A binder for this site on the hypervirulence associated protein TUDOR domain-containing protein of Prauserella flavalba faced a mixed chemical problem. Arginines, serines, exposed backbone and a nonpolar patch lay close together, and covering any polar group meant replacing its hydrogen bonds to water. All structures and effects on binding described here were computed, not measured.

Target sequence: MAELKKGNRVRWDAGNQSSVGTVEQKITSDTEAGGRHVAASKDKPQYVVRSEKSGRTAVHHPDKLHPAD

Starting nanobody sequence: QVQLVESGGGLVQAGDSLRLSCAASGRTFSEYVMGWFRQALGKEREFVAVIGGSGGRTYYTDSVKGRFTISRDNAKNTVYLQMNSLKPEDTAVYYCARGTVFTGFDDLHPDEVDYWGQGTQVTVSS

Structure prediction before any mutation:
Amino acid sequence: MAELKKGNRVRWDAGNQSSVGTVEQKITSDTEAGGRHVAASKDKPQYVVRSEKSGRTAVHHPDKLHPAD
Amino acid sequence: QVQLVESGGGLVQAGDSLRLSCAASGRTFSEYVMGWFRQALGKEREFVAVIGGSGGRTYYTDSVKGRFTISRDNAKNTVYLQMNSLKPEDTAVYYCARGTVFTGFDDLHPDEVDYWGQGTQVTVSS
Repeated sequence: MAELKKGNRVRWDAGNQSSVGTVEQKITSDTEAGGRHVAASKDKPQYVVRSEKSGRTAVHHPDKLHPAD
Repeated sequence: QVQLVESGGGLVQAGDSLRLSCAASGRTFSEYVMGWFRQALGKEREFVAVIGGSGGRTYYTDSVKGRFTISRDNAKNTVYLQMNSLKPEDTAVYYCARGTVFTGFDDLHPDEVDYWGQGTQVTVSS
């Protein structure tokens, strides 16, 4: 998978529809966020994305994210 | 890969109680918020309840407060929705959801969900 970076436009599944948004942050170490533990490392990063329609942010593994261009 | 399997739906009368279960596969269940959504015929899927990874924080949509209780058993990788005092307007397919929120939460949005269950039908007759 190509490396994602801040500003990339991505899509992911959101139930019966896809969501489209923008990568805002790469997480490369364990952190506490949103009432839960987010497990990440440099080898297994996660990405904070912001939905275009809802404005909500979420954390997704790169294998859940696909280029939207 | 994670699978979420709901069970416990059925046909009941108004005023009855029903408990839904959602079994999750995989490891690290306690690292995720879990939620329930519902979708009535002809309507969009709506948030019902969400519970934090440790089970301490819970939030509900207004229409179910005081009647529904979300809980989880991390040893069994299972989340529950106890539904009391059921009303015909609770009729819907109920979906289990695993949440990947980043900021604080007082609800759960589909954009914050990475895995969904297939759903279980709850029908409340008057």

Numbering ran sequentially along each chain, not by an antibody scheme. The nanobody initially bound mainly through CDR3. Each step edited the running best and was compared with it.

Step 1 was R57→Q/D114→S. R57, in CDR2, had no steady contact, while D114, in CDR3, formed a backbone-mediated hydrogen bond with target K64. The pair was predicted to diminish binding and was dropped. No reliable pose emerged, leaving the cause unclear.

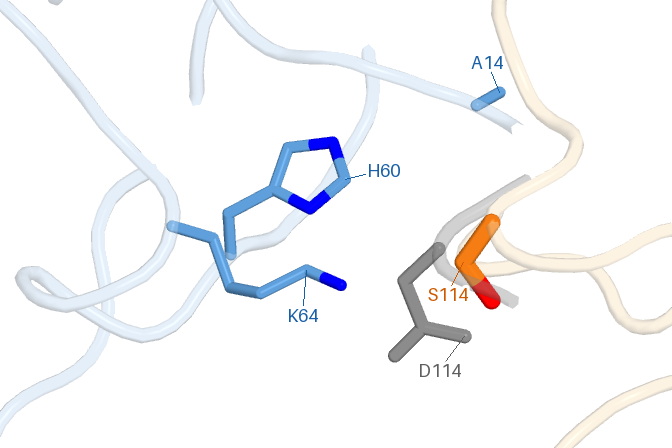
D114→S near target A14, H60 and K64, with the old side chain gray, the new one orange and target residues blue. Only one of the repeated predictions is pictured each time, with dashes for its possible hydrogen bonds; only those that persist from model to model count as bonds in the text.

In step 2, V33→N/E112→D changed a CDR1 valine that grazed target G34 and R36, and a CDR3 glutamate that salt-bridged target R56 and lay against A58. Predicted binding diminished sharply, and the bound arrangement was uncertain. Aspartate's shorter reach or the added polarity at 33 could have been responsible.

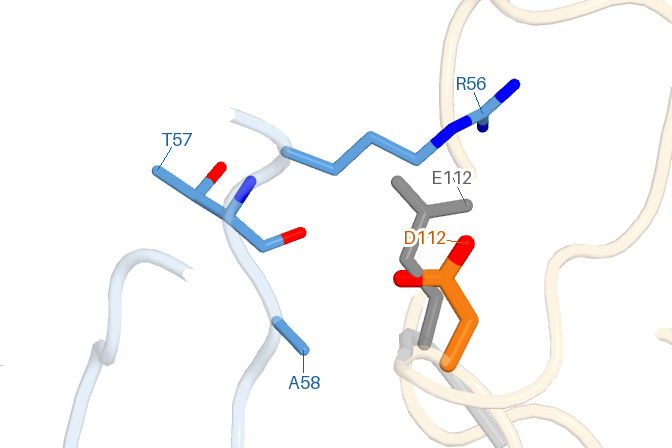
E112→D with target R56, T57 and A58.

Step 3, H109→I/V113→D, altered CDR3, where H109 rested on target S54 and R56 and V113 skimmed D13 and H60. This was predicted to diminish binding greatly. The model could not place the variant confidently, but losing the histidine ring or bringing an acid near target D13 might have been costly.

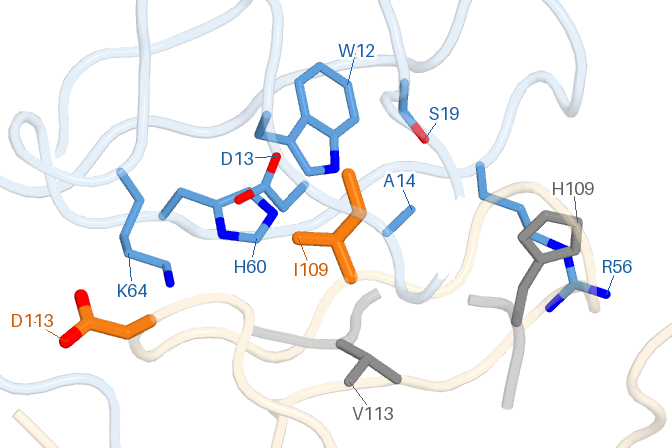
H109→I/V113→D laid onto the earlier pose, with target W12, D13, A14, S19, R56, H60 and K64.

Step 4 made the single edit D111→N. This CDR3 aspartate hydrogen-bonded to the side chains of target S19, S51 and S54, with a backbone-mediated bond to W12. The edit alone was predicted to diminish binding severely, leaving no dependable pose. Asparagine is similar in size but neutral, so the clustered hydroxyls probably favored a charged acceptor.

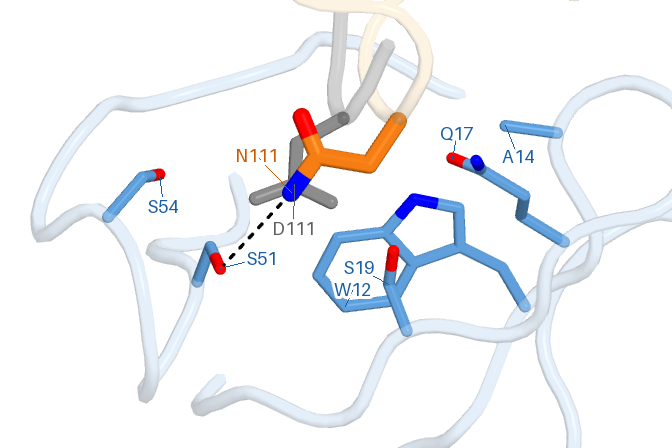
D111→N with target W12, A14, Q17, S19, S51 and S54.

Step 5 introduced G104→N/V113→Y at CDR3 positions that only brushed the target, at G34 and at D13 and H60 respectively. Modelled binding was much diminished and the pose unresolved. Lost glycine flexibility or the bulk of tyrosine may have disturbed the loop.

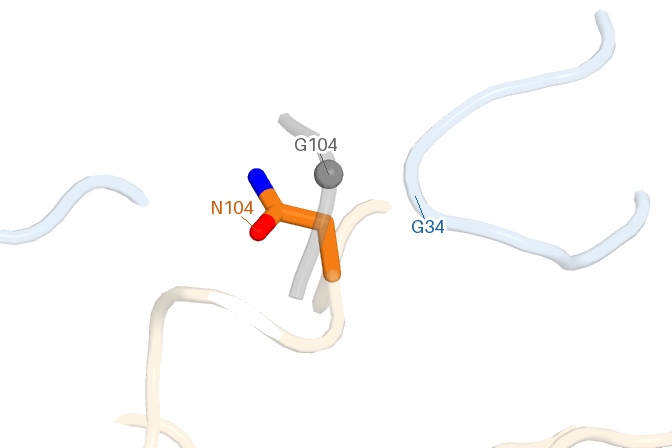
G104→N laid onto the earlier pose, beside target G34.

Step 6 combined G52→T/V113→T. G52, in CDR2, lacked a stable contact, and V113 lay lightly against target D13 and H60. The pair was predicted to boost binding and became the running best. T52 packed against target G35, T113 grazed W12, A14 and H60, and binder E112 left target A58. Threonine may have filled a gap at 52 while preserving valine's branched shape at 113, though neither edit was isolated.

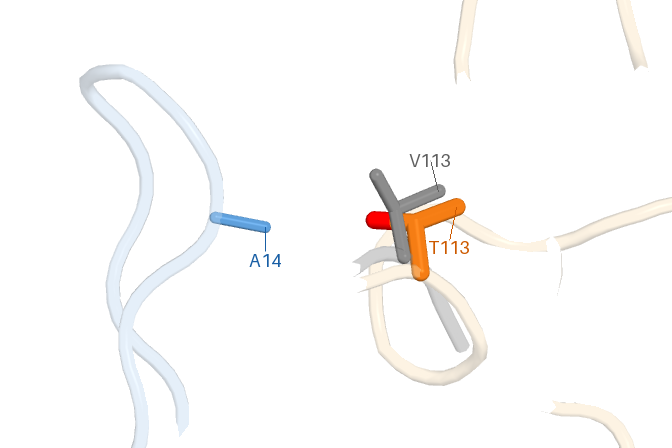
V113→T beside target A14.

Step 7, G99→L/E112→R, replaced a CDR3 glycine at the edge of target R36 and the glutamate paired with target R56. A steep fall in binding was predicted, with no trustworthy pose. Arginine facing arginine would be expected to repel, and leucine might also have crowded the loop's base.

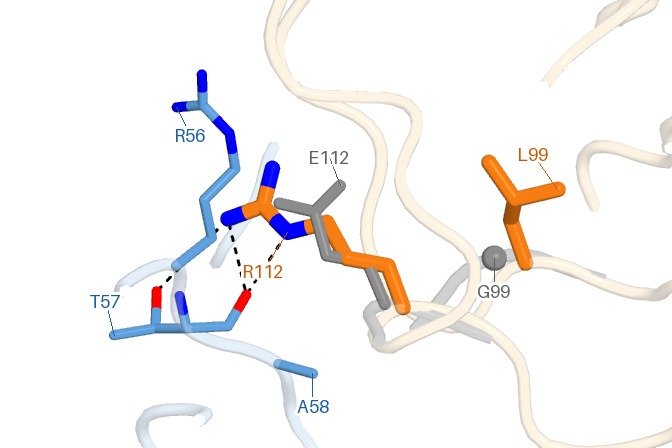
E112→R/G99→L with target R56, T57 and A58.

Step 8 was F102→M/T113→S. In CDR3, F102 nestled among target I27, A33, V48, T57, A58 and V59 and bonded backbone to backbone with G34, whereas T113 was peripheral. The edits were predicted to diminish binding markedly. No clear pose formed. Flexible methionine plausibly filled the nonpolar patch less well than a ring, although serine could have contributed.

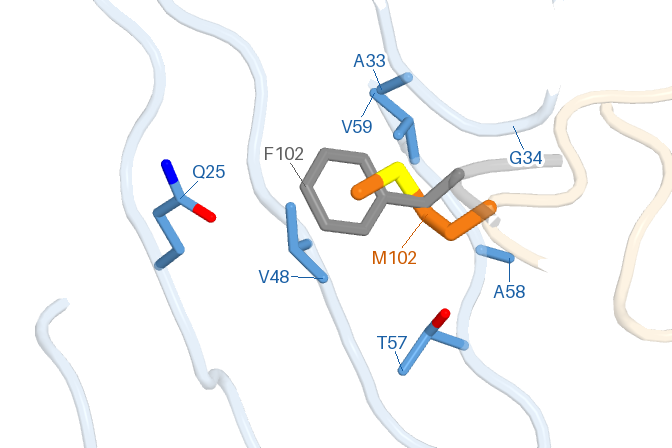
F102→M with target Q25, A33, G34, V48, T57, A58 and V59.

In step 9, D107→E/T113→Y lengthened a CDR3 acid salt-bridged to target R56 and enlarged the threonine near target W12, A14 and H60. Predicted binding again diminished greatly, without a settled pose. Tyrosine at 113 had also appeared in step 5, so the loss could not be assigned to the longer acid.

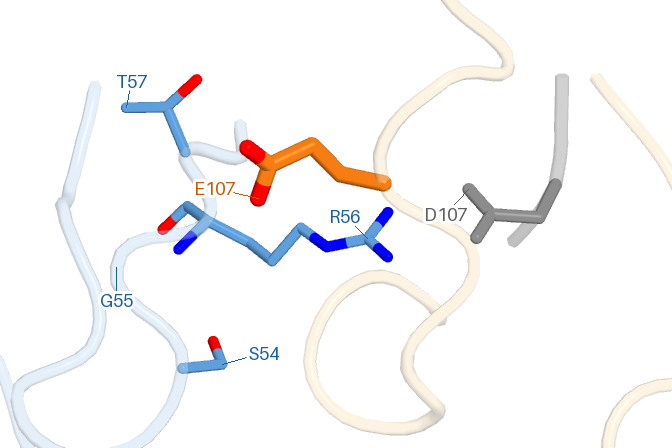
D107→E laid onto the earlier pose, with target S54, G55, R56 and T57.

Step 10 made E31→L/E112→L. E31, in CDR1, packed against target H37 and shared a backbone hydrogen bond with it, and E112 still paired with target R56. Predicted binding was essentially unchanged, and the edits were not kept. L31 retained only the packing, while L112 lay across target R56, T57 and A58. Binder D111 lost its bond to target S19, but new bonds formed to target T57 and H60. These gains apparently offset the losses, suggesting that this salt bridge was replaceable.

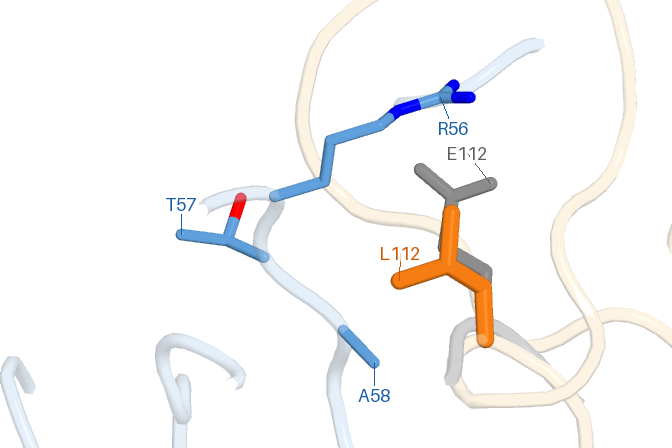
E112→L with target R56, T57 and A58.

Step 11, T103→M/F105→N, changed two CDR3 residues: T103 only skimmed target G34 and T57, and F105 by then had no steady contact. A boost in binding was predicted, and both edits were carried forward. M103 packed on target T57 and N105 on R56. Methionine's reach and a small polar neighbor for the arginine may each have helped.

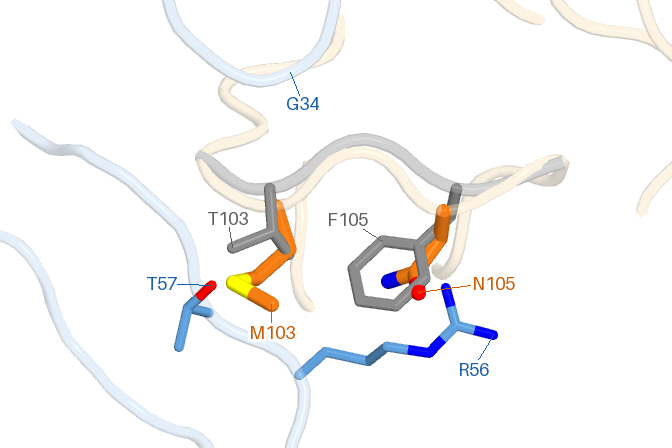
T103→M/F105→N with target G34, R56 and T57.

Step 12 tested G53→H in CDR2, where glycine formed a backbone hydrogen bond with target G35. This edit was predicted to boost binding and joined the running best. H53 kept that bond, added bonds to target E32 and the G35 backbone, and packed against G35, R36 and H37. Binder T100 also gained a bond to target H60, while binder V101 lost one to R36. The imidazole probably helped by supplying both surface and polar partners where there had been no side chain.

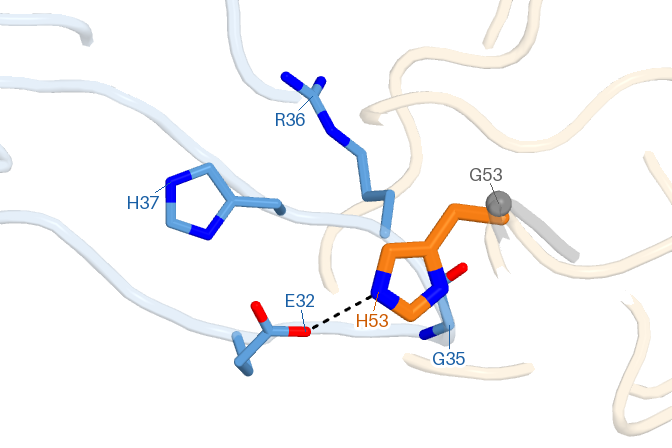
G53→H with target E32, G35, R36 and H37.

Step 13, G99→R/E112→V, revisited the glycine near target R36 and the glutamate bridging target R56. Binding was predicted to diminish strongly. R99 still only grazed R36, V112 touched R56 without a salt bridge, and binder R98 came close to the like-charged target K64. Since leucine at 112 had been tolerated, valine's shorter reach or a large, positive residue at 99 seemed likelier causes than the missing bridge alone.

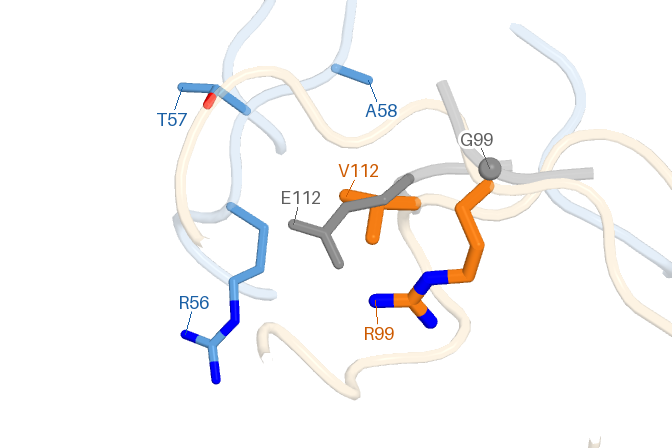
E112→V/G99→R with target R56, T57 and A58.

Step 14 was M103→S/N105→I. M103 packed on target T57 and shared a backbone-mediated bond with it, and N105 rested on target R56. The pair was predicted to diminish binding. S103 hydrogen-bonded to T57 without packing, I105 merely brushed target G34, and binder Y115 lost its bond to target K64. Reduced coverage of R56 and T57 was a plausible cause.

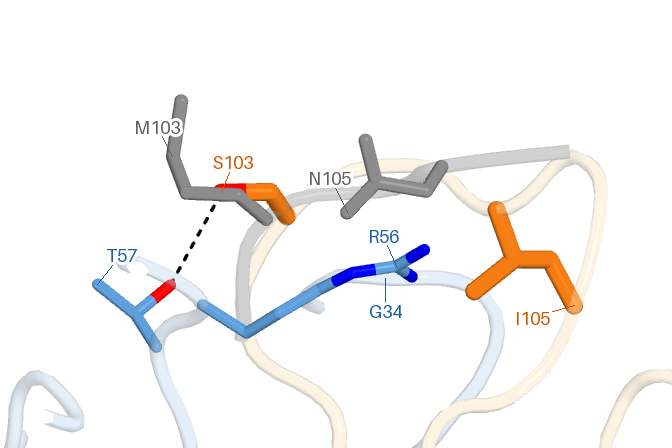
M103→S/N105→I with target G34, R56 and T57.

In step 15, L108→Q/D111→W replaced a CDR3 leucine that grazed target R56 and the aspartate among the target serines. The prediction was for greatly diminished binding. Q108 hydrogen-bonded to R56 and W111 packed on S51 and R56, but the bonds from 111 to the serines and W12 vanished. Together with step 4, this suggested that added surface could not replace the carboxylate.

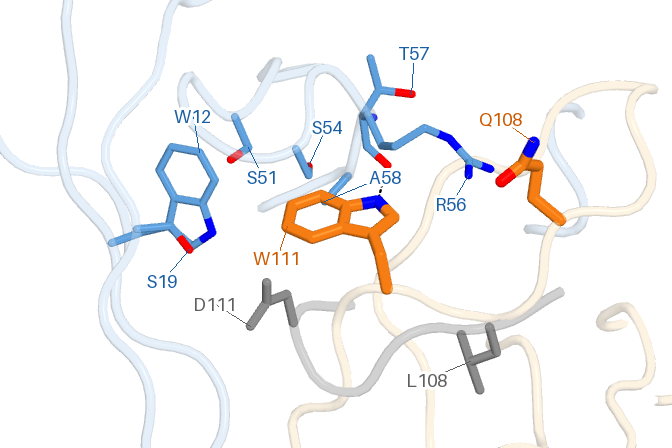
D111→W/L108→Q with target W12, S19, S51, S54, R56, T57 and A58, the old binder laid onto the new pose.

Step 16 applied V101→P/P110→T in CDR3. V101 lay against target G34 and R36, and P110 skimmed Q17. Predicted binding held about level, and the running best stayed. P101 kept G34, T110 grazed target A14, and binder T100 took up packing on R36 while losing its bond to H60. Contacts seemed to be redistributed without net gain.

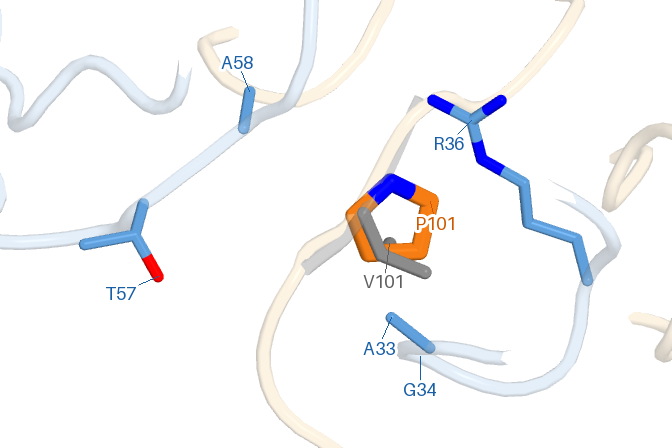
V101→P with target A33, G34, R36, T57 and A58.

Step 17 was T100→D/N105→Q. T100, in CDR3, paired with the backbone of target V59 and both bonded to and packed on H60, while N105 touched target R56. These edits were predicted to diminish binding substantially. The hydrogen bonds and R56 contact persisted, but the packing on H60 disappeared. The contacts poorly explained so large a loss, though partly burying a new charge may have mattered.

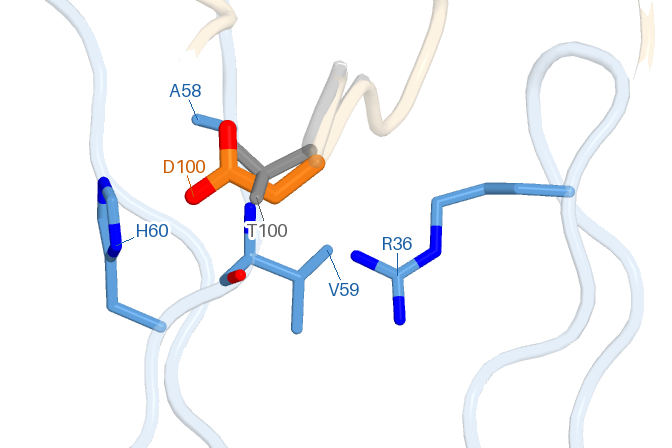
T100→D with target R36, A58, V59 and H60.

Step 18, Y32→F, removed the hydroxyl from a CDR1 ring lying against target R36. Predicted binding was little changed, and the edit was not adopted. F32 kept the contact, implying that the hydroxyl contributed little.

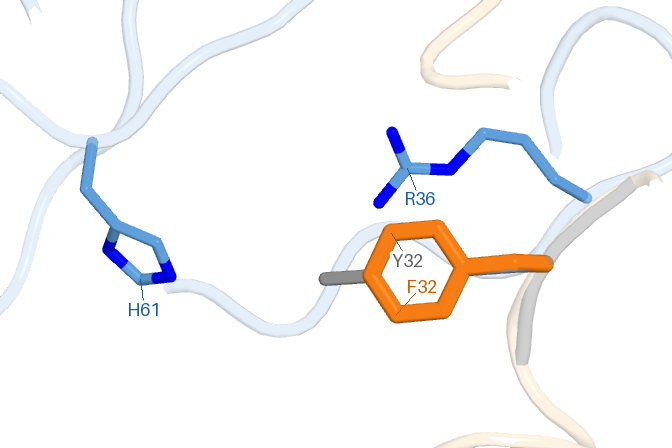
Y32→F with target R36 and H61.

The best design overall came from step 12 and carried G52→T/G53→H/T103→M/F105→N/V113→T. It was predicted to bind far better than the starting nanobody, with a confidently modelled interface.

Final sequence: QVQLVESGGGLVQAGDSLRLSCAASGRTFSEYVMGWFRQALGKEREFVAVITHSGGRTYYTDSVKGRFTISRDNAKNTVYLQMNSLKPEDTAVYYCARGTVFMGNDDLHPDETDYWGQGTQVTVSS

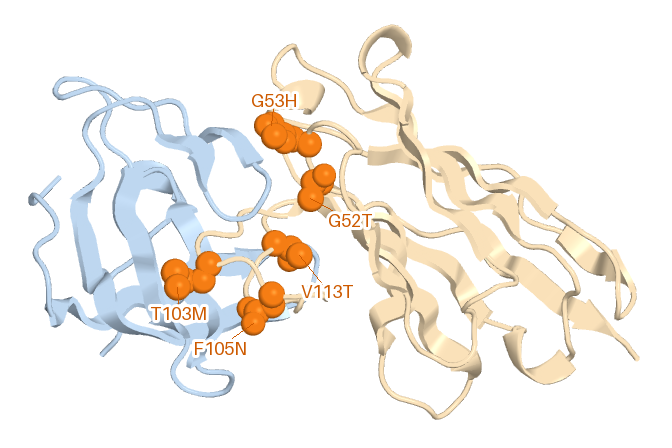
The final complex, with the target pale blue, the binder pale orange and side chains differing from the start as orange spheres.

The predictions favored a CDR3 with an aspartate at 111 for the target's serine cluster, and histidine at CDR2 position 53 against target E32 and G35 to H37. Single edits supported both. Paired edits pointed less firmly to phenylalanine at 102 on the nonpolar patch, threonine at 52 beside target G35, threonine at 100 against target V59 and H60, and methionine at 103 with asparagine at 105 over target T57 and R56. Binder D107, H109 and E112 also surrounded R56, although leucine could serve at 112 in one pairing, and either aromatic ring tested at 32 suited target R36.

The predictions argued most clearly against removing the carboxylate at 111. Large residues at 99, tyrosine or aspartate at 113, and arginine or shorter side chains at 112 were also disfavored, though each was tested only alongside another edit.